A loop phenylalanine, ringed by binder side chains, marked the modelled site on the target, a contact-dependent growth inhibition system immunity protein from Pseudomonas aeruginosa. The binder was a nanobody. All structures and binding effects here were computed, not measured.

Target: MGRQSLGYKHSRGLLSGQGSNDERLSPTGFGMKKFEASVHALKDPKFFCMTTMSHGSLNFGEPNAQPIYLAPNAADDVLGKSLREALSKSRLVSAEEFQEIVKSGVIQRNAKERESWRMKNYGYGSKRELYCDMECCVVNFSDGQIEIVPTDRNSLDGMRPISNDDLAKISISASVKDSELGAALREGFSRCTNSYKE

Starting nanobody: QVKLEESGGGLVQAGGSLRLSCAASGSVSSIEYVGWFRQAPGKEREFVADIYLDYNFPYYADSVKGRFTIYRDNYKNTVYLQMNSLKPEDTAVYYCNAVDRSTRAEYWGQGTQVTVSS

Numbering runs sequentially along each chain, without an antibody scheme. Initially, CDR1, CDR2 and framework residues surrounded target F30, while CDR2 also covered target L58, R160 and P161. Each round applied swaps to the reference, the best binder so far.

Round 1 combined E32Y and Y52D. Binder E32 had grazed target S163, while Y52 lay against target P161 and hydrogen-bonded to the N164 backbone. Introducing the swaps increased predicted affinity, and both were kept. In a shifted pose, D52 hydrogen-bonded to target S163, Y32 brushed the same loop, and binder Y33 reached target R160. A short hydrogen-bond acceptor may suit this polar loop, though neither swap was tested alone.

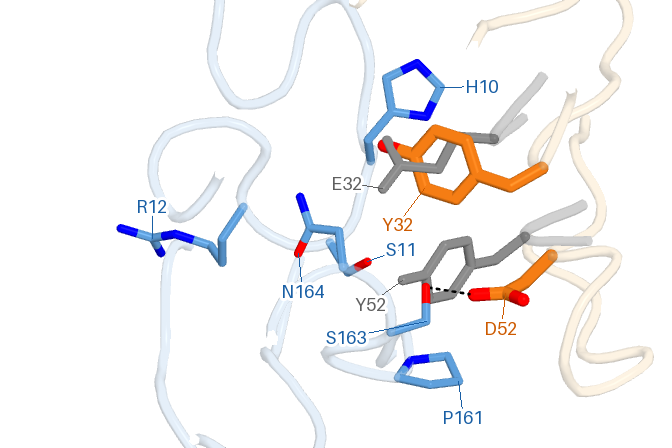
Y52D and E32Y near target P161, S163 and N164, with old side chains gray, new ones orange and target residues blue. Each close-up shows one of several predicted models, with close polar atoms joined by dashes; some don't hold up in repeat predictions, and the text doesn't count them.

Round 2 tried Y33V, D52Y and R101E, at positions contacting target R160, S163 and N21, respectively. The model indicated greatly impaired binding. The binder shifted, with V33 against target L58, Y52 barely engaged and E101 salt-bridged to target K112. The new charge pair apparently could not offset the lost contacts.

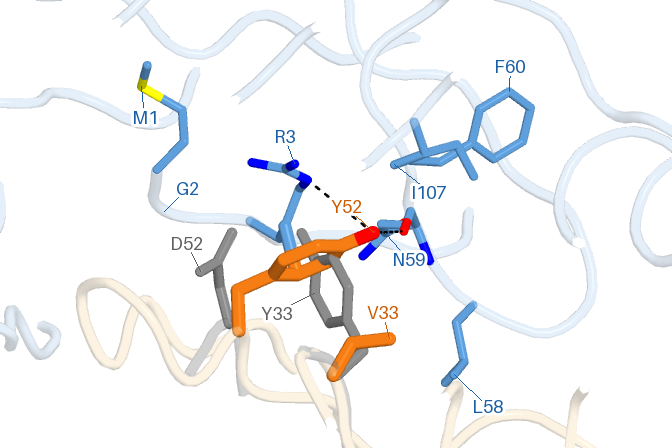
D52Y and Y33V near target L58, N59 and F60, with the old binder overlaid on the new pose.

Round 3 paired S30V with N56D. Binder S30 had no stable partner, whereas N56 rested on target L58 and N59 and hydrogen-bonded to the G56 and N59 backbones. Against the target, this form was predicted to perform worse than the reference. V30 remained unengaged, and D56 kept the packing but neither bond. Aspartate lacks the amide donor that a backbone carbonyl needs, which probably contributed.

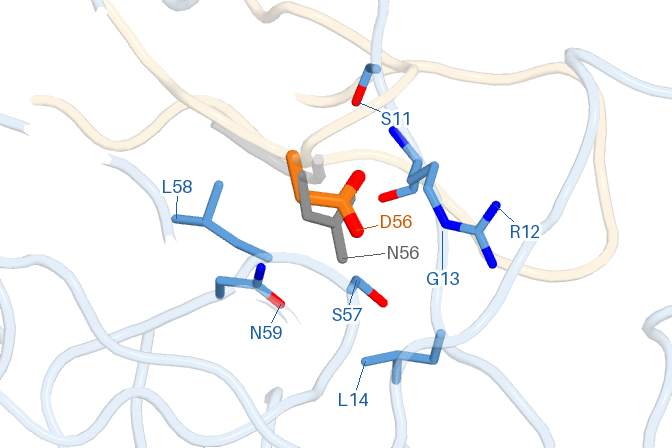
N56D beside target S57, L58 and N59.

Round 4 made V28H and N56Q. Binder V28 had leaned on target G29 and F30, and N56 bonded to target G56 and N59. Given these swaps, the variant was expected to fall far short of the reference in binding. H28 only skimmed its loop, and Q56 packed without hydrogen bonds. Glutamine retains an amide, so side-chain length may matter too.

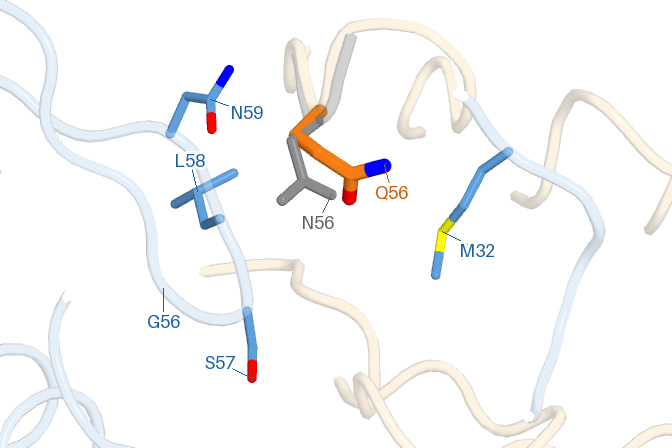
N56Q beside target G56, L58 and N59.

Round 5 brought V28T, D54S and R101K. Binder V28 had contacted target G29 and F30, D54 target K33, and R101 target N21. In the model, the variant engaged the target more strongly than the reference did, and replaced it. T28, shaped like valine, stayed on target F30, S54 lightly touched target M32 and F35, and K101 hydrogen-bonded to the target S163 backbone. Binder L53 also gained target M32 as the pose shifted. A small neutral residue may suit the hydrophobic surroundings of position 54, but the swaps' contributions were inseparable.

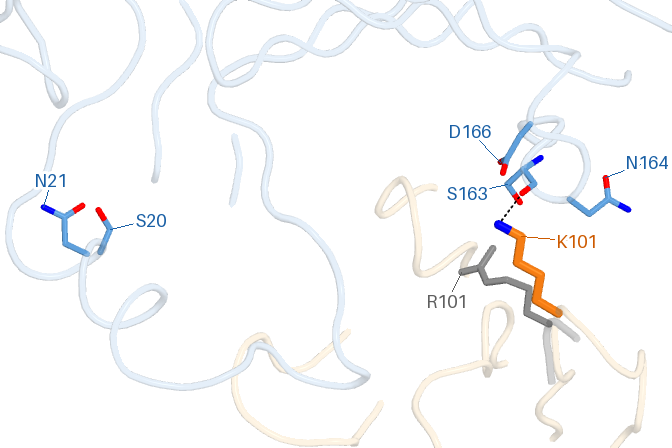
R101K with target N21, S163 and N164.

Round 6 combined I31W and D50E. Binder I31 had sat against target F30, and D50 formed a salt bridge with target R160. The variant showed much poorer predicted binding. It could not be placed reliably, so crowding by tryptophan and overreach by glutamate remained conjectures.

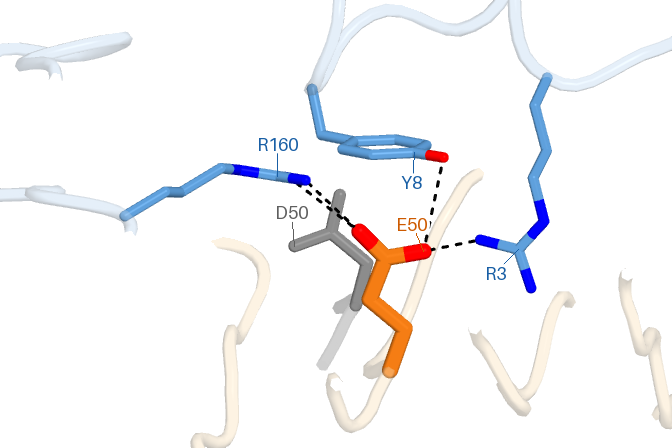
D50E with target R3, Y8 and R160.

Round 7 tested Y32T and Y59Q. Binder Y32 had rested on target N164, while Y59 covered target N154, G158 and R160 and hydrogen-bonded to N154 and S155. Introducing the pair decreased predicted affinity. T32 merely grazed target S163; Q59 bonded to target N154 and R160 but lost S155 and G158. The smaller polar residues seemingly could not replace broad aromatic surfaces.

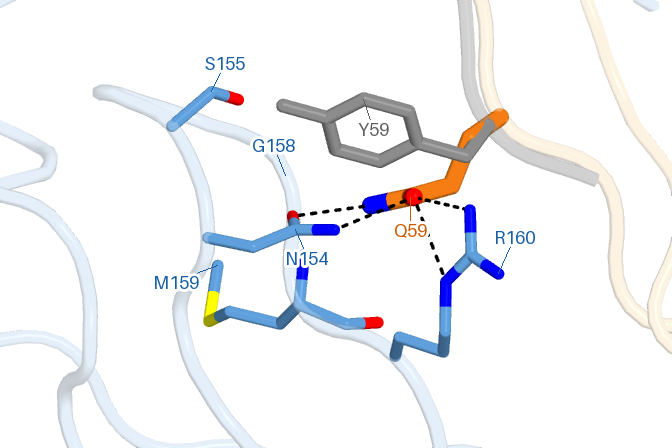
Y59Q among target N154, S155, G158 and R160.

Round 8 applied T28D, S29A and L53F. All three original residues had touched target F30, S29 only faintly, and L53 also met target M32. The model returned severely impaired binding. D28 disengaged, A29 brushed target G29, and F53 retained only target F30. Charge or extra bulk plausibly disturbed this hydrophobic cluster.

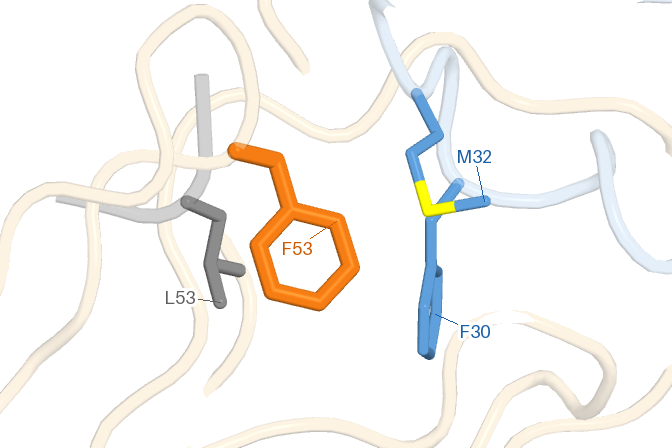
L53F beside target F30 and M32.

Round 9 joined S29Y to Y59Q. Binder S29 had skimmed target F30, and Y59 lay across target N154, G158 and R160. This form was computed to perform far worse against the target than the reference. Y29 scarcely reached target G31, and Q59 again lacked the bond to target S155, suggesting a cost shared with round 7.

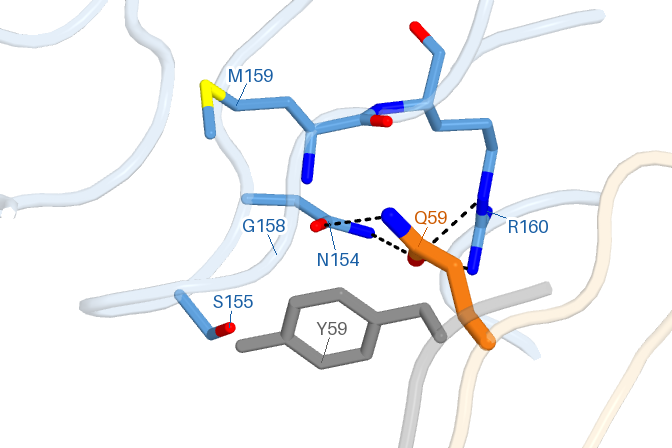
Y59Q with target N154, S155 and R160.

Round 10 introduced S54E, Y55M and K101Q. Binder S54 had brushed target M32 and F35, Y55 nestled among target F35, V149, P161 and S163, and K101 bonded to that serine's backbone. The variant was expected to fall far below the reference in binding. It docked differently, with E54 salt-bridged to target R114, M55 on target H40 and M159, and Q101 on target Q108. Removing the tyrosine ring may have released an anchor.

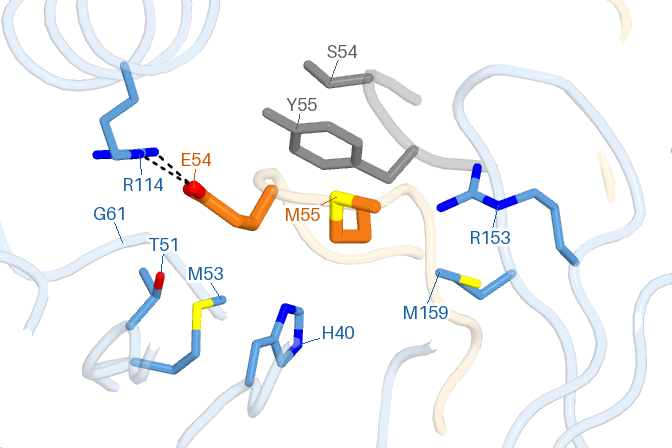
Y55M and S54E near target H40, R114 and M159, with the old binder overlaid on the new pose.

Round 11 comprised I31N, N56D and R104A. Binder I31 had contacted target F30, N56 bonded to target G56 and N59, and R104 had no lasting partner. The modelled variant engaged the target far less strongly than the reference did. Neither N31 nor A104 held a contact, and D56 only grazed target P27 and L58. Lost hydrophobic packing probably compounded the lost hydrogen bonds.

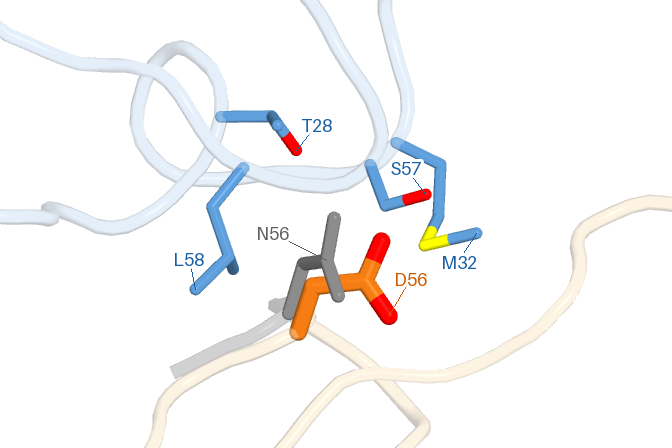
N56D near target S57 and L58, with the old binder overlaid on the new pose.

Round 12 paired D50H with F57N. Binder D50 had countered the charge of target R160, and F57 lay against target H40, V138 and P161. The variant showed far poorer computed binding. No dependable pose emerged to explain this, although the swaps removed both a negative charge and a large nonpolar surface.

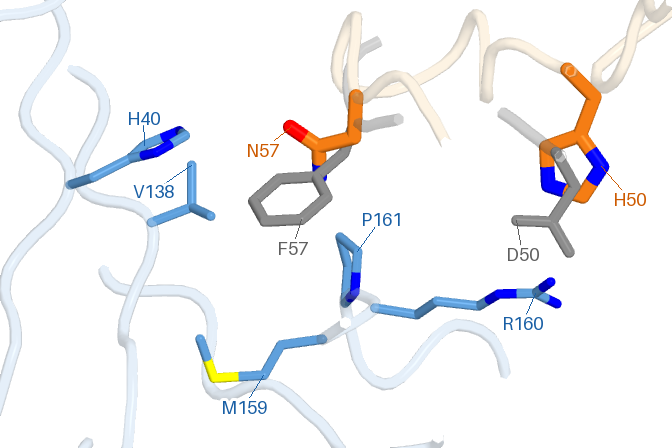
F57N and D50H with target H40, V138, R160 and P161.

Round 13 made S54K and F57S. Binder S54 had bordered target M32 and F35, while F57 covered the patch around target V138. Introducing these swaps sharply decreased predicted affinity. The binder adopted another pose, in which neither new residue kept a contact. Serine, like asparagine, was probably too small and polar for that patch.

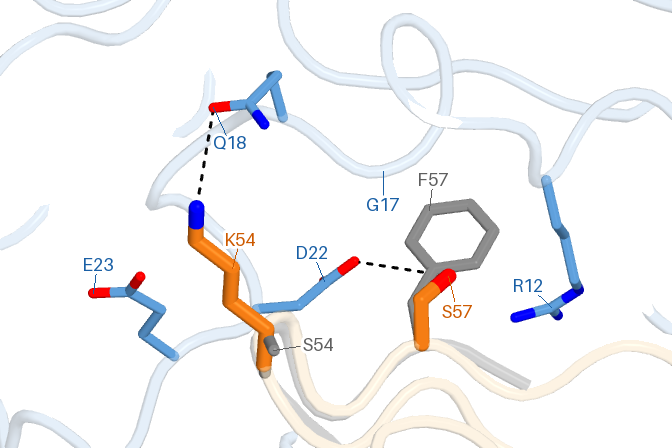
F57S and S54K with target R12, Q18 and D22, the old binder overlaid on the new pose.

Round 14 combined Y32H, D50W and R104S. Binder Y32 had met target N164, D50 paired with target R160, and R104 was unengaged. Model output pointed to heavily impaired binding. The placement was too uncertain to assign contacts, but tryptophan cannot form a salt bridge.

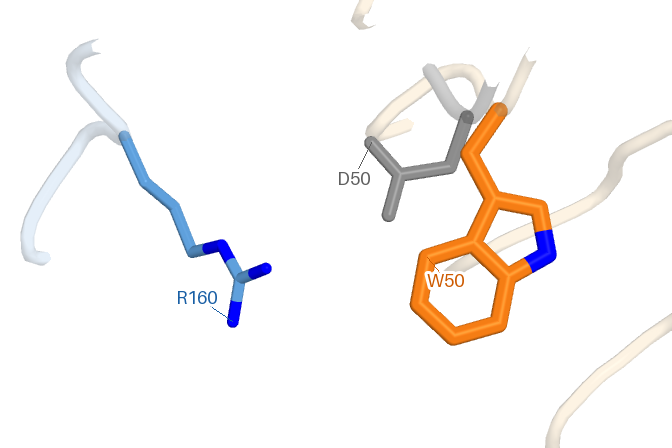
D50W with target R160.

Round 15 tried D50F and L53I. Binder D50 had bridged to target R160, and L53 spanned target F30 and M32. This form was predicted to perform far worse than the reference. Again no trustworthy pose resulted. Every replacement of D50 ended this way, suggesting that its charge and length both mattered, though each came with other swaps.

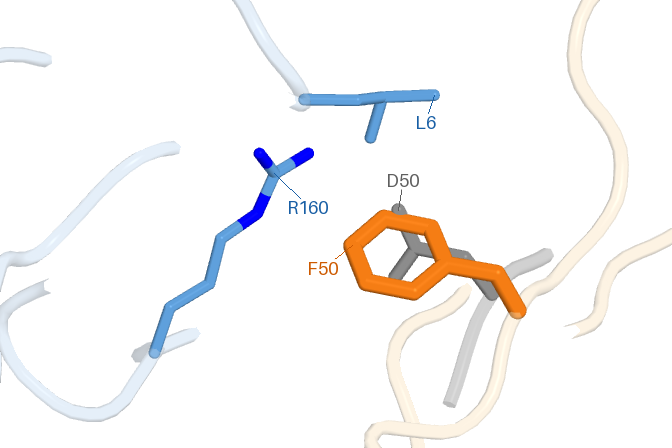
D50F with target L6 and R160.

The best design overall came from round 5 and carried V28T, E32Y, Y52D, D54S and R101K. Its interface was confidently modelled, and its predicted binding far exceeded that of the start.

Final nanobody: QVKLEESGGGLVQAGGSLRLSCAASGSTSSIYYVGWFRQAPGKEREFVADIDLSYNFPYYADSVKGRFTIYRDNYKNTVYLQMNSLKPEDTAVYYCNAVDKSTRAEYWGQGTQVTVSS

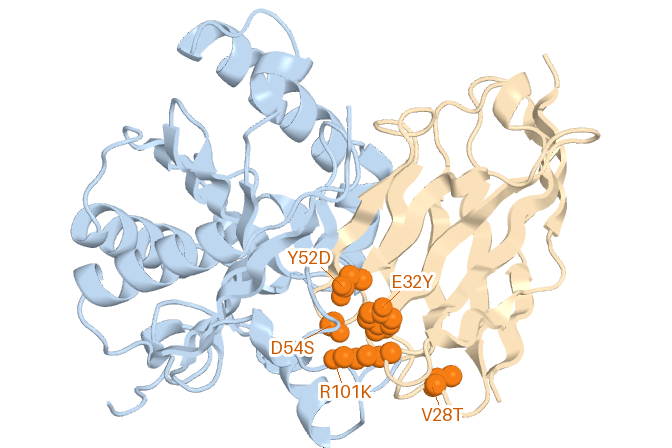
The final complex, with the target pale blue, the binder pale orange and side chains that differ from the start as orange spheres.

Because swaps always came in groups, the preferences at single positions were inferences. The predictions favored a binder built around CDR2: a short acid at 50 facing target R160, aromatic rings at 55 and 57 around target P161, asparagine at 56 bonding to target G56 and N59, and tyrosine at 59 reaching target S155. Around target F30, they favored compact, uncharged residues such as binder T28, I31 and L53. Binder Y32, D52 and K101 suited the polar loop at target S163 and N164, accompanied by a small neutral residue at 54. The predictions argued against adding charge or bulk around target F30, removing the CDR2 rings at 55, 57 and 59, or making even conservative swaps of binder D50 and N56.